User: Which surface does this nanobody cover on its target, a GDSL-family lipolytic protein from a Bacteroidales bacterium?

Target: MNKSTSFFLAVLAFFLFSPSNGQKPTYNLDIVYIGNSITQGVQLDNPDENAPPAFATKYIRTLQGVESARFLNRGKSGYTTVNFLPTPDGELSKAISAVKEFHTDNSRLLVFSIMLGTNDSAEEGPKGSPLYPEEYHFNIKAITDKLLLEFPGCKVIYQQPIWYSPTTYNRSRYLKAGLERLQSYFPELKTLVTEYALSNPGEVLMGDTTAFDYFRENYLTDLIPESGNAGTFYLHPNRKGAEVLGRFWANGIFEALSTLQ

Starting nanobody: QVQLVESGGGLVQPGGSLRLSCVASGFTKSVLQVNWFRQAPGKEREFVAGVLIVDGLTYYADSVKGRFTVSRDDAKNTVYLQMNSLKPEDTGVYYCKRFDLYTGLSLWGQGTQVTVSS

Folding the sequences together gives this model.
Amino acid sequence: MNKSTSFFLAVLAFFLFSPSNGQKPTYNLDIVYIGNSITQGVQLDNPDENAPPAFATKYIRTLQGVESARFLNRGKSGYTTVNFLPTPDGELSKAISAVKEFHTDNSRLLVFSIMLGTNDSAEEGPKGSPLYPEEYHFNIKAITDKLLLEFPGCKVIYQQPIWYSPTTYNRSRYLKAGLERLQSYFPELKTLVTEYALSNPGEVLMGDTTAFDYFRENYLTDLIPESGNAGTFYLHPNRKGAEVLGRFWANGIFEALSTLQ
Amino acid sequence: QVQLVESGGGLVQPGGSLRLSCVASGFTKSVLQVNWFRQAPGKEREFVAGVLIVDGLTYYADSVKGRFTVSRDDAKNTVYLQMNSLKPEDTGVYYCKRFDLYTGLSLWGQGTQVTVSS
Repeated sequence: MNKSTSFFLAVLAFFLFSPSNGQKPTYNLDIVYIGNSITQGVQLDNPDENAPPAFATKYIRTLQGVESARFLNRGKSGYTTVNFLPTPDGELSKAISAVKEFHTDNSRLLVFSIMLGTNDSAEEGPKGSPLYPEEYHFNIKAITDKLLLEFPGCKVIYQQPIWYSPTTYNRSRYLKAGLERLQSYFPELKTLVTEYALSNPGEVLMGDTTAFDYFRENYLTDLIPESGNAGTFYLHPNRKGAEVLGRFWANGIFEALSTLQ
Repeated sequence: QVQLVESGGGLVQPGGSLRLSCVASGFTKSVLQVNWFRQAPGKEREFVAGVLIVDGLTYYADSVKGRFTVSRDDAKNTVYLQMNSLKPEDTGVYYCKRFDLYTGLSLWGQGTQVTVSS
């Protein structure tokens, strides 16, 4: 949609332009969050209320045009795109079964919010790491295609992974090379969205792309200091960080859905 | 202990064909993906093609789509890369990479040289 030139007329527009073209649908959202430990809300008390999915869903309910929202948190600590590949007994199959039990009212819009790549970027440790950006691309595509097949009419929204410190080395080795590798995945998400806009228009959308920079600048207040093999590292949000990430995701979801009008 | 051996490389003229093999020794029940990479002199290793074993989904880099085909023979524990309409730009060392679900590690073969020149 060409946004920049269409609104030139609005400056002149207290003449009689009709606003009727701007009527937005009312949303009733079933949001399923797919991700890793950051989505799961590890180290947070009561993640049903304090993990990023809970905050995202709470915040999106406040946005104009959202009548209701509820969620399912499918974050799994340590998980990569490889763990979510569509295998008969894998995590994606379990998530699909849980979604079928959760999403029983087809008048509601089913939305998948996916943030994966953090663990894929490690040099060593997590399953399948280190992942080349093309491998990441095709794994995300395989996951997305399976969800679209199983849930006709759903939306899939990619959330760009957030920053972690270049000192990150717990049981798994990430460090500066891991952080650089994580950033190599970001263009692949944009490429996927562009490809799906041609093959499956309106079904696969880009969510937040700004939280990475926020957490790079605010890690001292919003990420948990952890002890590791390369000193103190910052990877997992504290409660404030989870709330902020939730707001980024909610805005990302809402803006993505708004492009469909 | 699992080992990967690539074979089938060689010298070929432009427009020719080669078939590479990636043979795994040992038990391989936990294989999820087999991916092919190549590395030209002075360049970074790049993705070529791959297969998701469980459902046979194949995928290709744009530079090789329509020219290269991945296939497999499960009885021989082998994945093939059929390379047709070869170009000088396809020259490089070709590696197979396998993710081993049981160990959680990625395994690389030693590589096989492909040279496309007239």

Advisor: It covers a patch of helices and loops. One stretch of the target runs from Val82 to Thr87, and another from Lys127 through Tyr132 into a helix carrying Glu135, Phe138 and Asn139. Numbering is sequential along each chain, without an antibody scheme. All structures and outcomes here are computed from models of the interface, not measured.

User: What do Leu32Tyr and Leu52Val do to the starting nanobody, our template?

Advisor: Predicted affinity falls sharply. In the template, Leu32 in CDR1 grazes the target's Val82 and Thr87, while Leu52 in CDR2 rests against its Pro86. The variant has no reliable pose. A bulkier ring or a shorter branch could spoil the fit, but their effects cannot be separated.

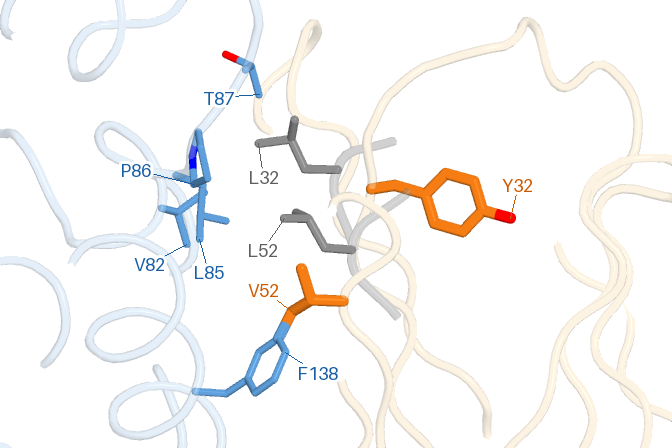
Leu32Tyr and Leu52Val near the target's Val82, Pro86 and Thr87, with old side chains gray, new ones orange and target residues blue. Throughout, dashed lines are the polar contacts of just the one model drawn; some don't hold up in repeat predictions, and the text doesn't count them.

User: And Lys29Phe?

Advisor: The score is essentially unchanged, so the template stays. Neither side chain at this CDR1 position keeps contact with the target. Elsewhere, the binder's Leu52 picks up the target's Leu85, while its Phe47 loses the target's Phe138.

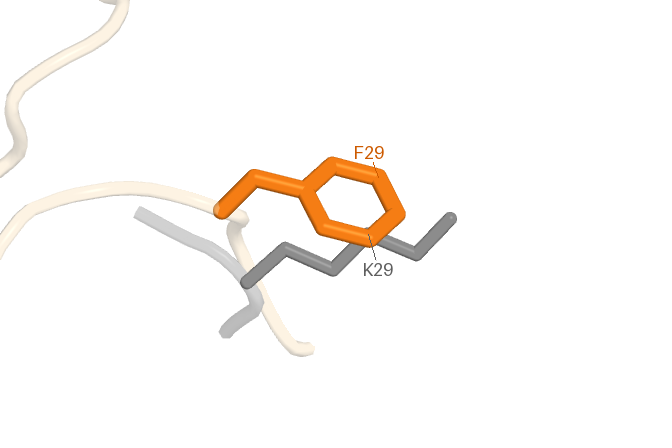
Lys29Phe, with no target residue close enough to draw.

User: What about Gln33Tyr?

Advisor: Predicted binding is much weaker. Gln33 in CDR1 lies against the target's Leu85 and hydrogen-bonds to its Asn139. With tyrosine, no dependable pose emerges, perhaps because a rigid ring cannot place a polar group where the flexible amide sits.

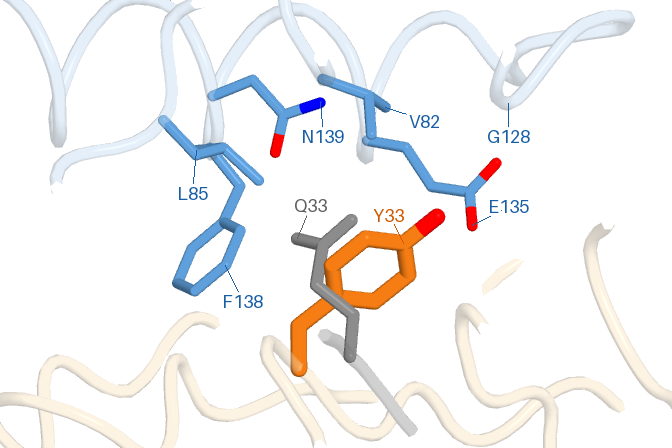
Gln33Tyr among the target's Val82, Leu85 and Asn139.

User: How does Gln33Ser compare?

Advisor: It underperforms badly in silico. Serine holds neither of glutamine's contacts and is probably too short to reach. With both a larger and a smaller polar residue faring poorly, glutamine's length and amide appear to matter.

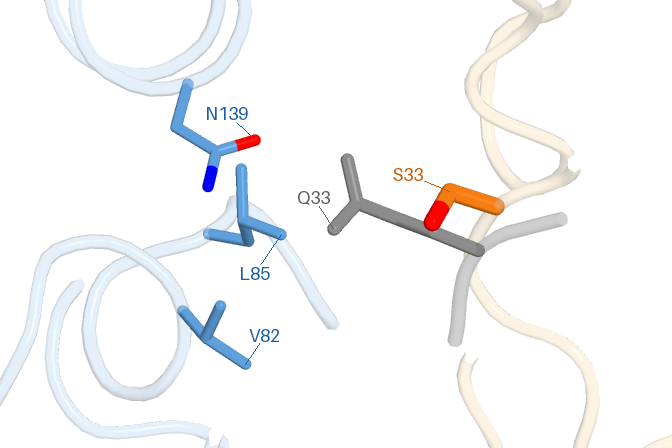
Gln33Ser near the target's Val82, Leu85 and Asn139.

User: And Gln33Asp with Phe99Met?

Advisor: The pair is far inferior by the score. It replaces the glutamine that bonds to the target's Asn139, along with a CDR3 ring lying against the target's Val82, Lys127 and Gly128. No convincing pose remains. The earlier results at position 33 make aspartate a suspect, though this variant does not isolate it.

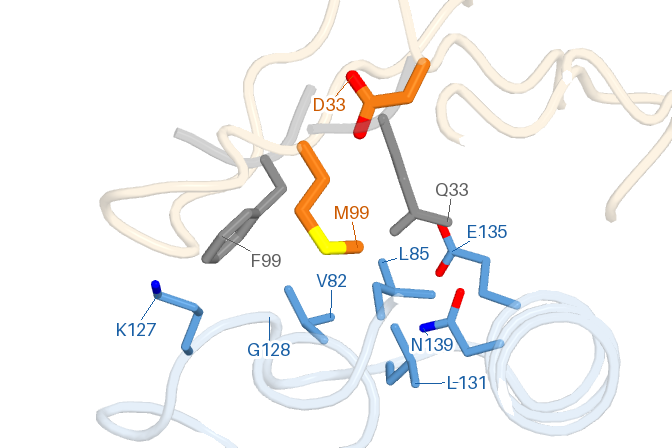
Gln33Asp and Phe99Met near the target's Val82, Lys127 and Asn139.

User: What happens with Tyr102Asp?

Advisor: Predicted affinity rises, and this variant becomes the template. Tyr102 in CDR3 has no lasting contact, whereas aspartate just brushes the target's Lys127. The backbone of the binder's Leu101 also gains a hydrogen bond to that lysine. A nearby negative charge may help settle the loop, although no salt bridge appears.

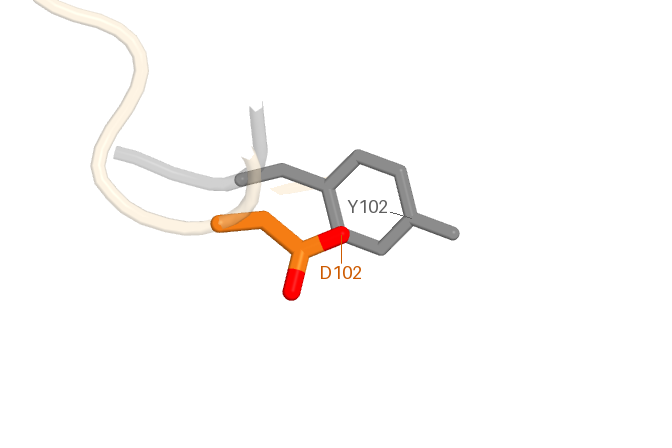
Tyr102Asp, with no target residue close enough to draw.

User: What does Val34Ala do?

Advisor: Predicted binding stays about level, and the template keeps valine. Neither residue at this CDR1 position engages the target, which may be why trimming it matters little.

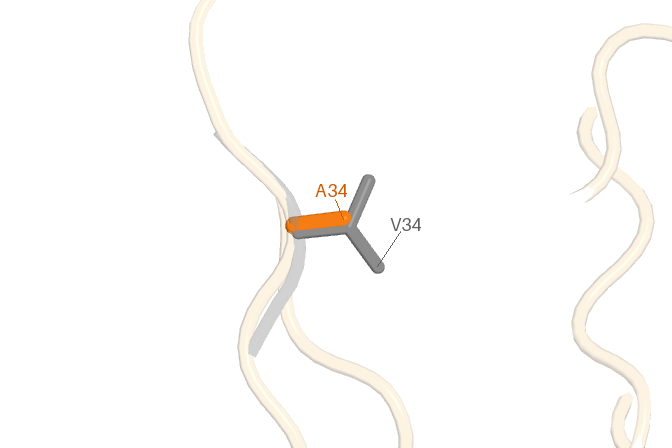
Val34Ala, with no target residue near enough to show.

User: How about Leu57Ser with Gly104Leu?

Advisor: This variant outperforms the template in silico, and both mutations carry forward. Position 57 in CDR2 has no stable contact either way. Gly104 in CDR3 only skims the target's loop from Gly125 to Gly128, while leucine settles against its Asn83 and Lys127. The backbone bond from the binder's Leu101 is lost. The added packing plausibly outweighs that loss, but serine may contribute too.

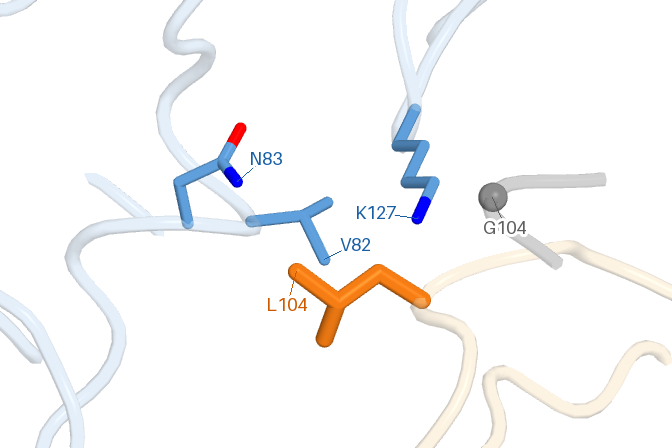
Gly104Leu beside the target's Val82, Asn83 and Lys127.

User: And Leu52Ile?

Advisor: Predicted binding is weaker, so leucine stays. Leu52 sits snugly against the target's Leu85 and Pro86, whereas isoleucine makes only glancing contact with its Leu85, Phe138, Asn139 and Ala142. The two side chains are similarly hydrophobic, so branching closer to the backbone probably fits less well.

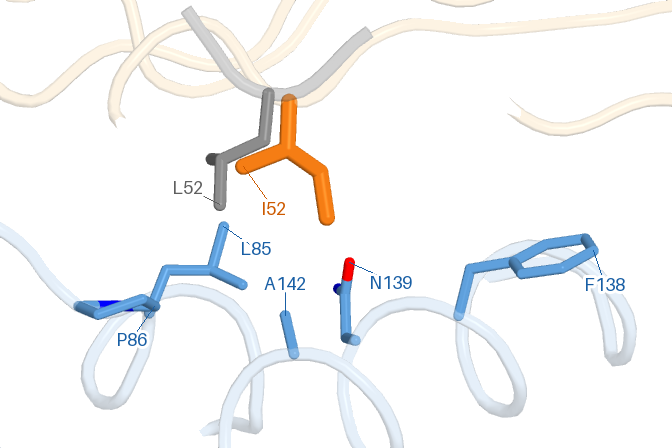
Leu52Ile among the target's Leu85, Pro86, Phe138, Asn139 and Ala142.

User: What comes of Val54Thr with Leu105Asp?

Advisor: The pair is superior by the score and joins the template. Val54 in CDR2 brushes the target's Pro86 and Pro88, and the similarly shaped threonine adds a hydroxyl and hydrogen-bonds to the Pro86 backbone. In CDR3, Leu105 hardly meets the target's Lys127, but aspartate forms a salt bridge with it. The binder's framework Arg45 also gains packing against the target's Tyr132. Both mutations supply a polar partner, so either or both could account for the gain.

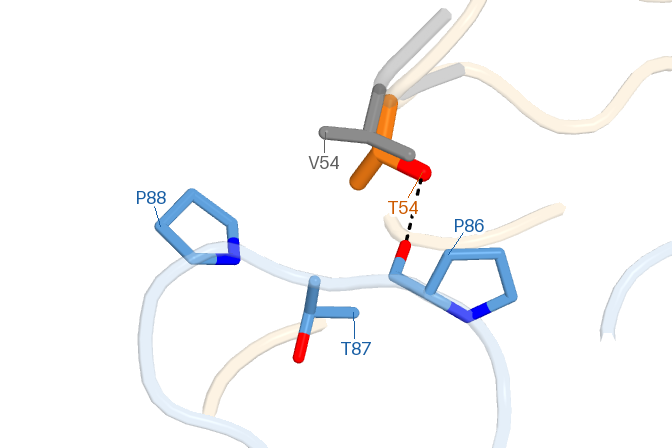
Val54Thr beside the target's Pro86, Thr87 and Pro88.

User: What about Leu101Phe?

Advisor: Predicted affinity drops steeply, and the mutation is not kept. Both side chains at this CDR3 position lean on the target's Thr87, and the binder's Lys97 even gains packing against the target's Glu135. The contacts do not explain the loss.

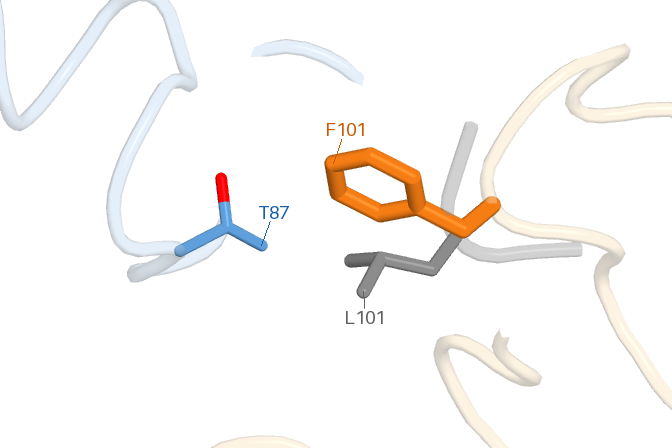
Leu101Phe beside the target's Thr87.

User: And Leu32Glu with Leu52Lys?

Advisor: In silico, the variant underperforms by a wide margin. Both template leucines lie against the target's Leu85, and Leu52 also meets its Pro86. With the charged replacements, no trustworthy pose is found. Burying charge against this nonpolar patch is probably costly, though neither mutation can be singled out.

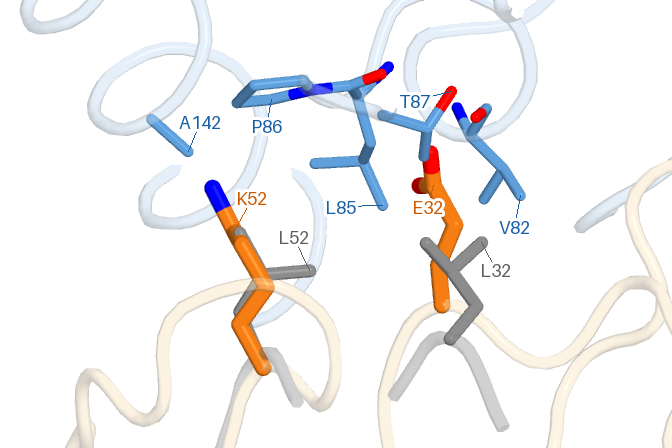
Leu32Glu and Leu52Lys, laid onto the template's pose, near the target's Leu85 and Pro86.

User: How does Phe99Thr fare?

Advisor: Predicted binding is stronger, making this the template. Phe99 presses against the target's Val82, which threonine only grazes. The backbone of the binder's Thr103 gains a hydrogen bond to the target's Lys127, while the binder's Lys97 loses its bond to the backbone of the target's Pro130. A smaller side chain may let CDR3 settle more comfortably.

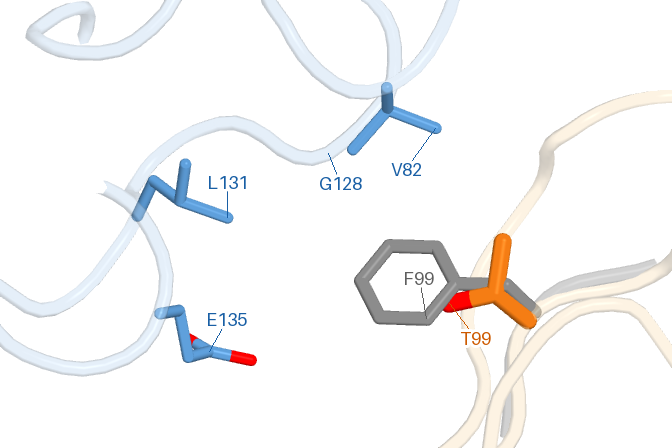
Phe99Thr near the target's Val82, Gly128, Leu131 and Glu135.

User: And Lys97Ala with Leu104Val?

Advisor: By the score, it is greatly inferior. In the template's CDR3, Lys97 forms a salt bridge with the target's Glu135, and Leu104 nestles against the target's Val82, Asn83 and Lys127. The variant yields no reliable pose. Removing the charge, shortening the leucine or both could be responsible.

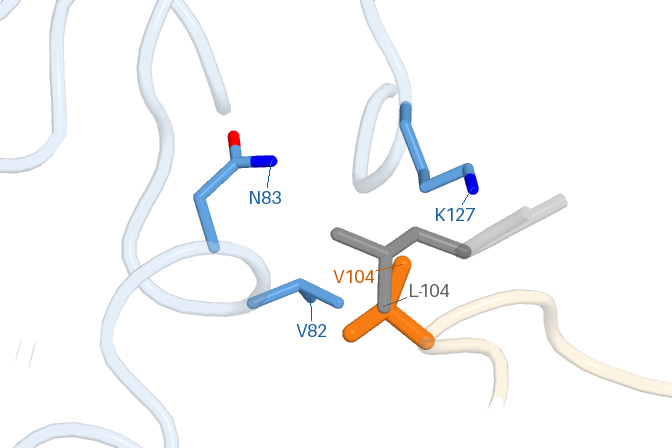
Leu104Val beside the target's Val82, Asn83 and Lys127.

User: Which design comes out best?

Advisor: The one carrying Val54Thr, Leu57Ser, Phe99Thr, Tyr102Asp, Gly104Leu and Leu105Asp. Its predicted binding is far stronger than the starting nanobody's, and its interface is modelled with confidence.

Final nanobody: QVQLVESGGGLVQPGGSLRLSCVASGFTKSVLQVNWFRQAPGKEREFVAGVLITDGSTYYADSVKGRFTVSRDDAKNTVYLQMNSLKPEDTGVYYCKRTDLDTLDSLWGQGTQVTVSS

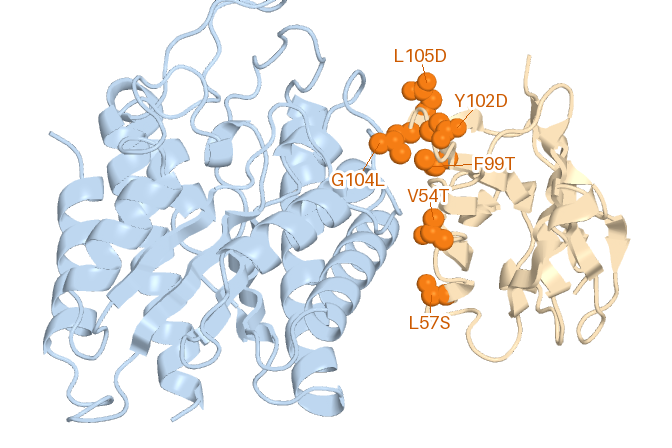
The whole final complex, with the target pale blue, the binder pale orange and side chains that differ from the start as orange spheres.

User: What does this target want from a binder?

Advisor: The predictions favor leucines at binder positions 32, 52, 101 and 104, covering the target's Leu85, Thr87, Val82 and Asn83. They favor polar partners too: the binder's Gln33 for the target's Asn139, Asn35 and Lys97 for its Glu135, and Thr54 for its Pro86 backbone. Near the target's Lys127, they favor aspartates at binder positions 102 and 105, with a small threonine at 99.

The binder's Phe37, Arg45, Phe47, Tyr59 and Trp108 cover the target's surface from Tyr132 to Phe138, though no variant tests them.

The predictions disfavor replacing the binder's Gln33, or putting isoleucine at 52 or phenylalanine at 101. From paired mutations, they also caution against charges at 32 and 52, and against shortening Lys97 and Leu104 together.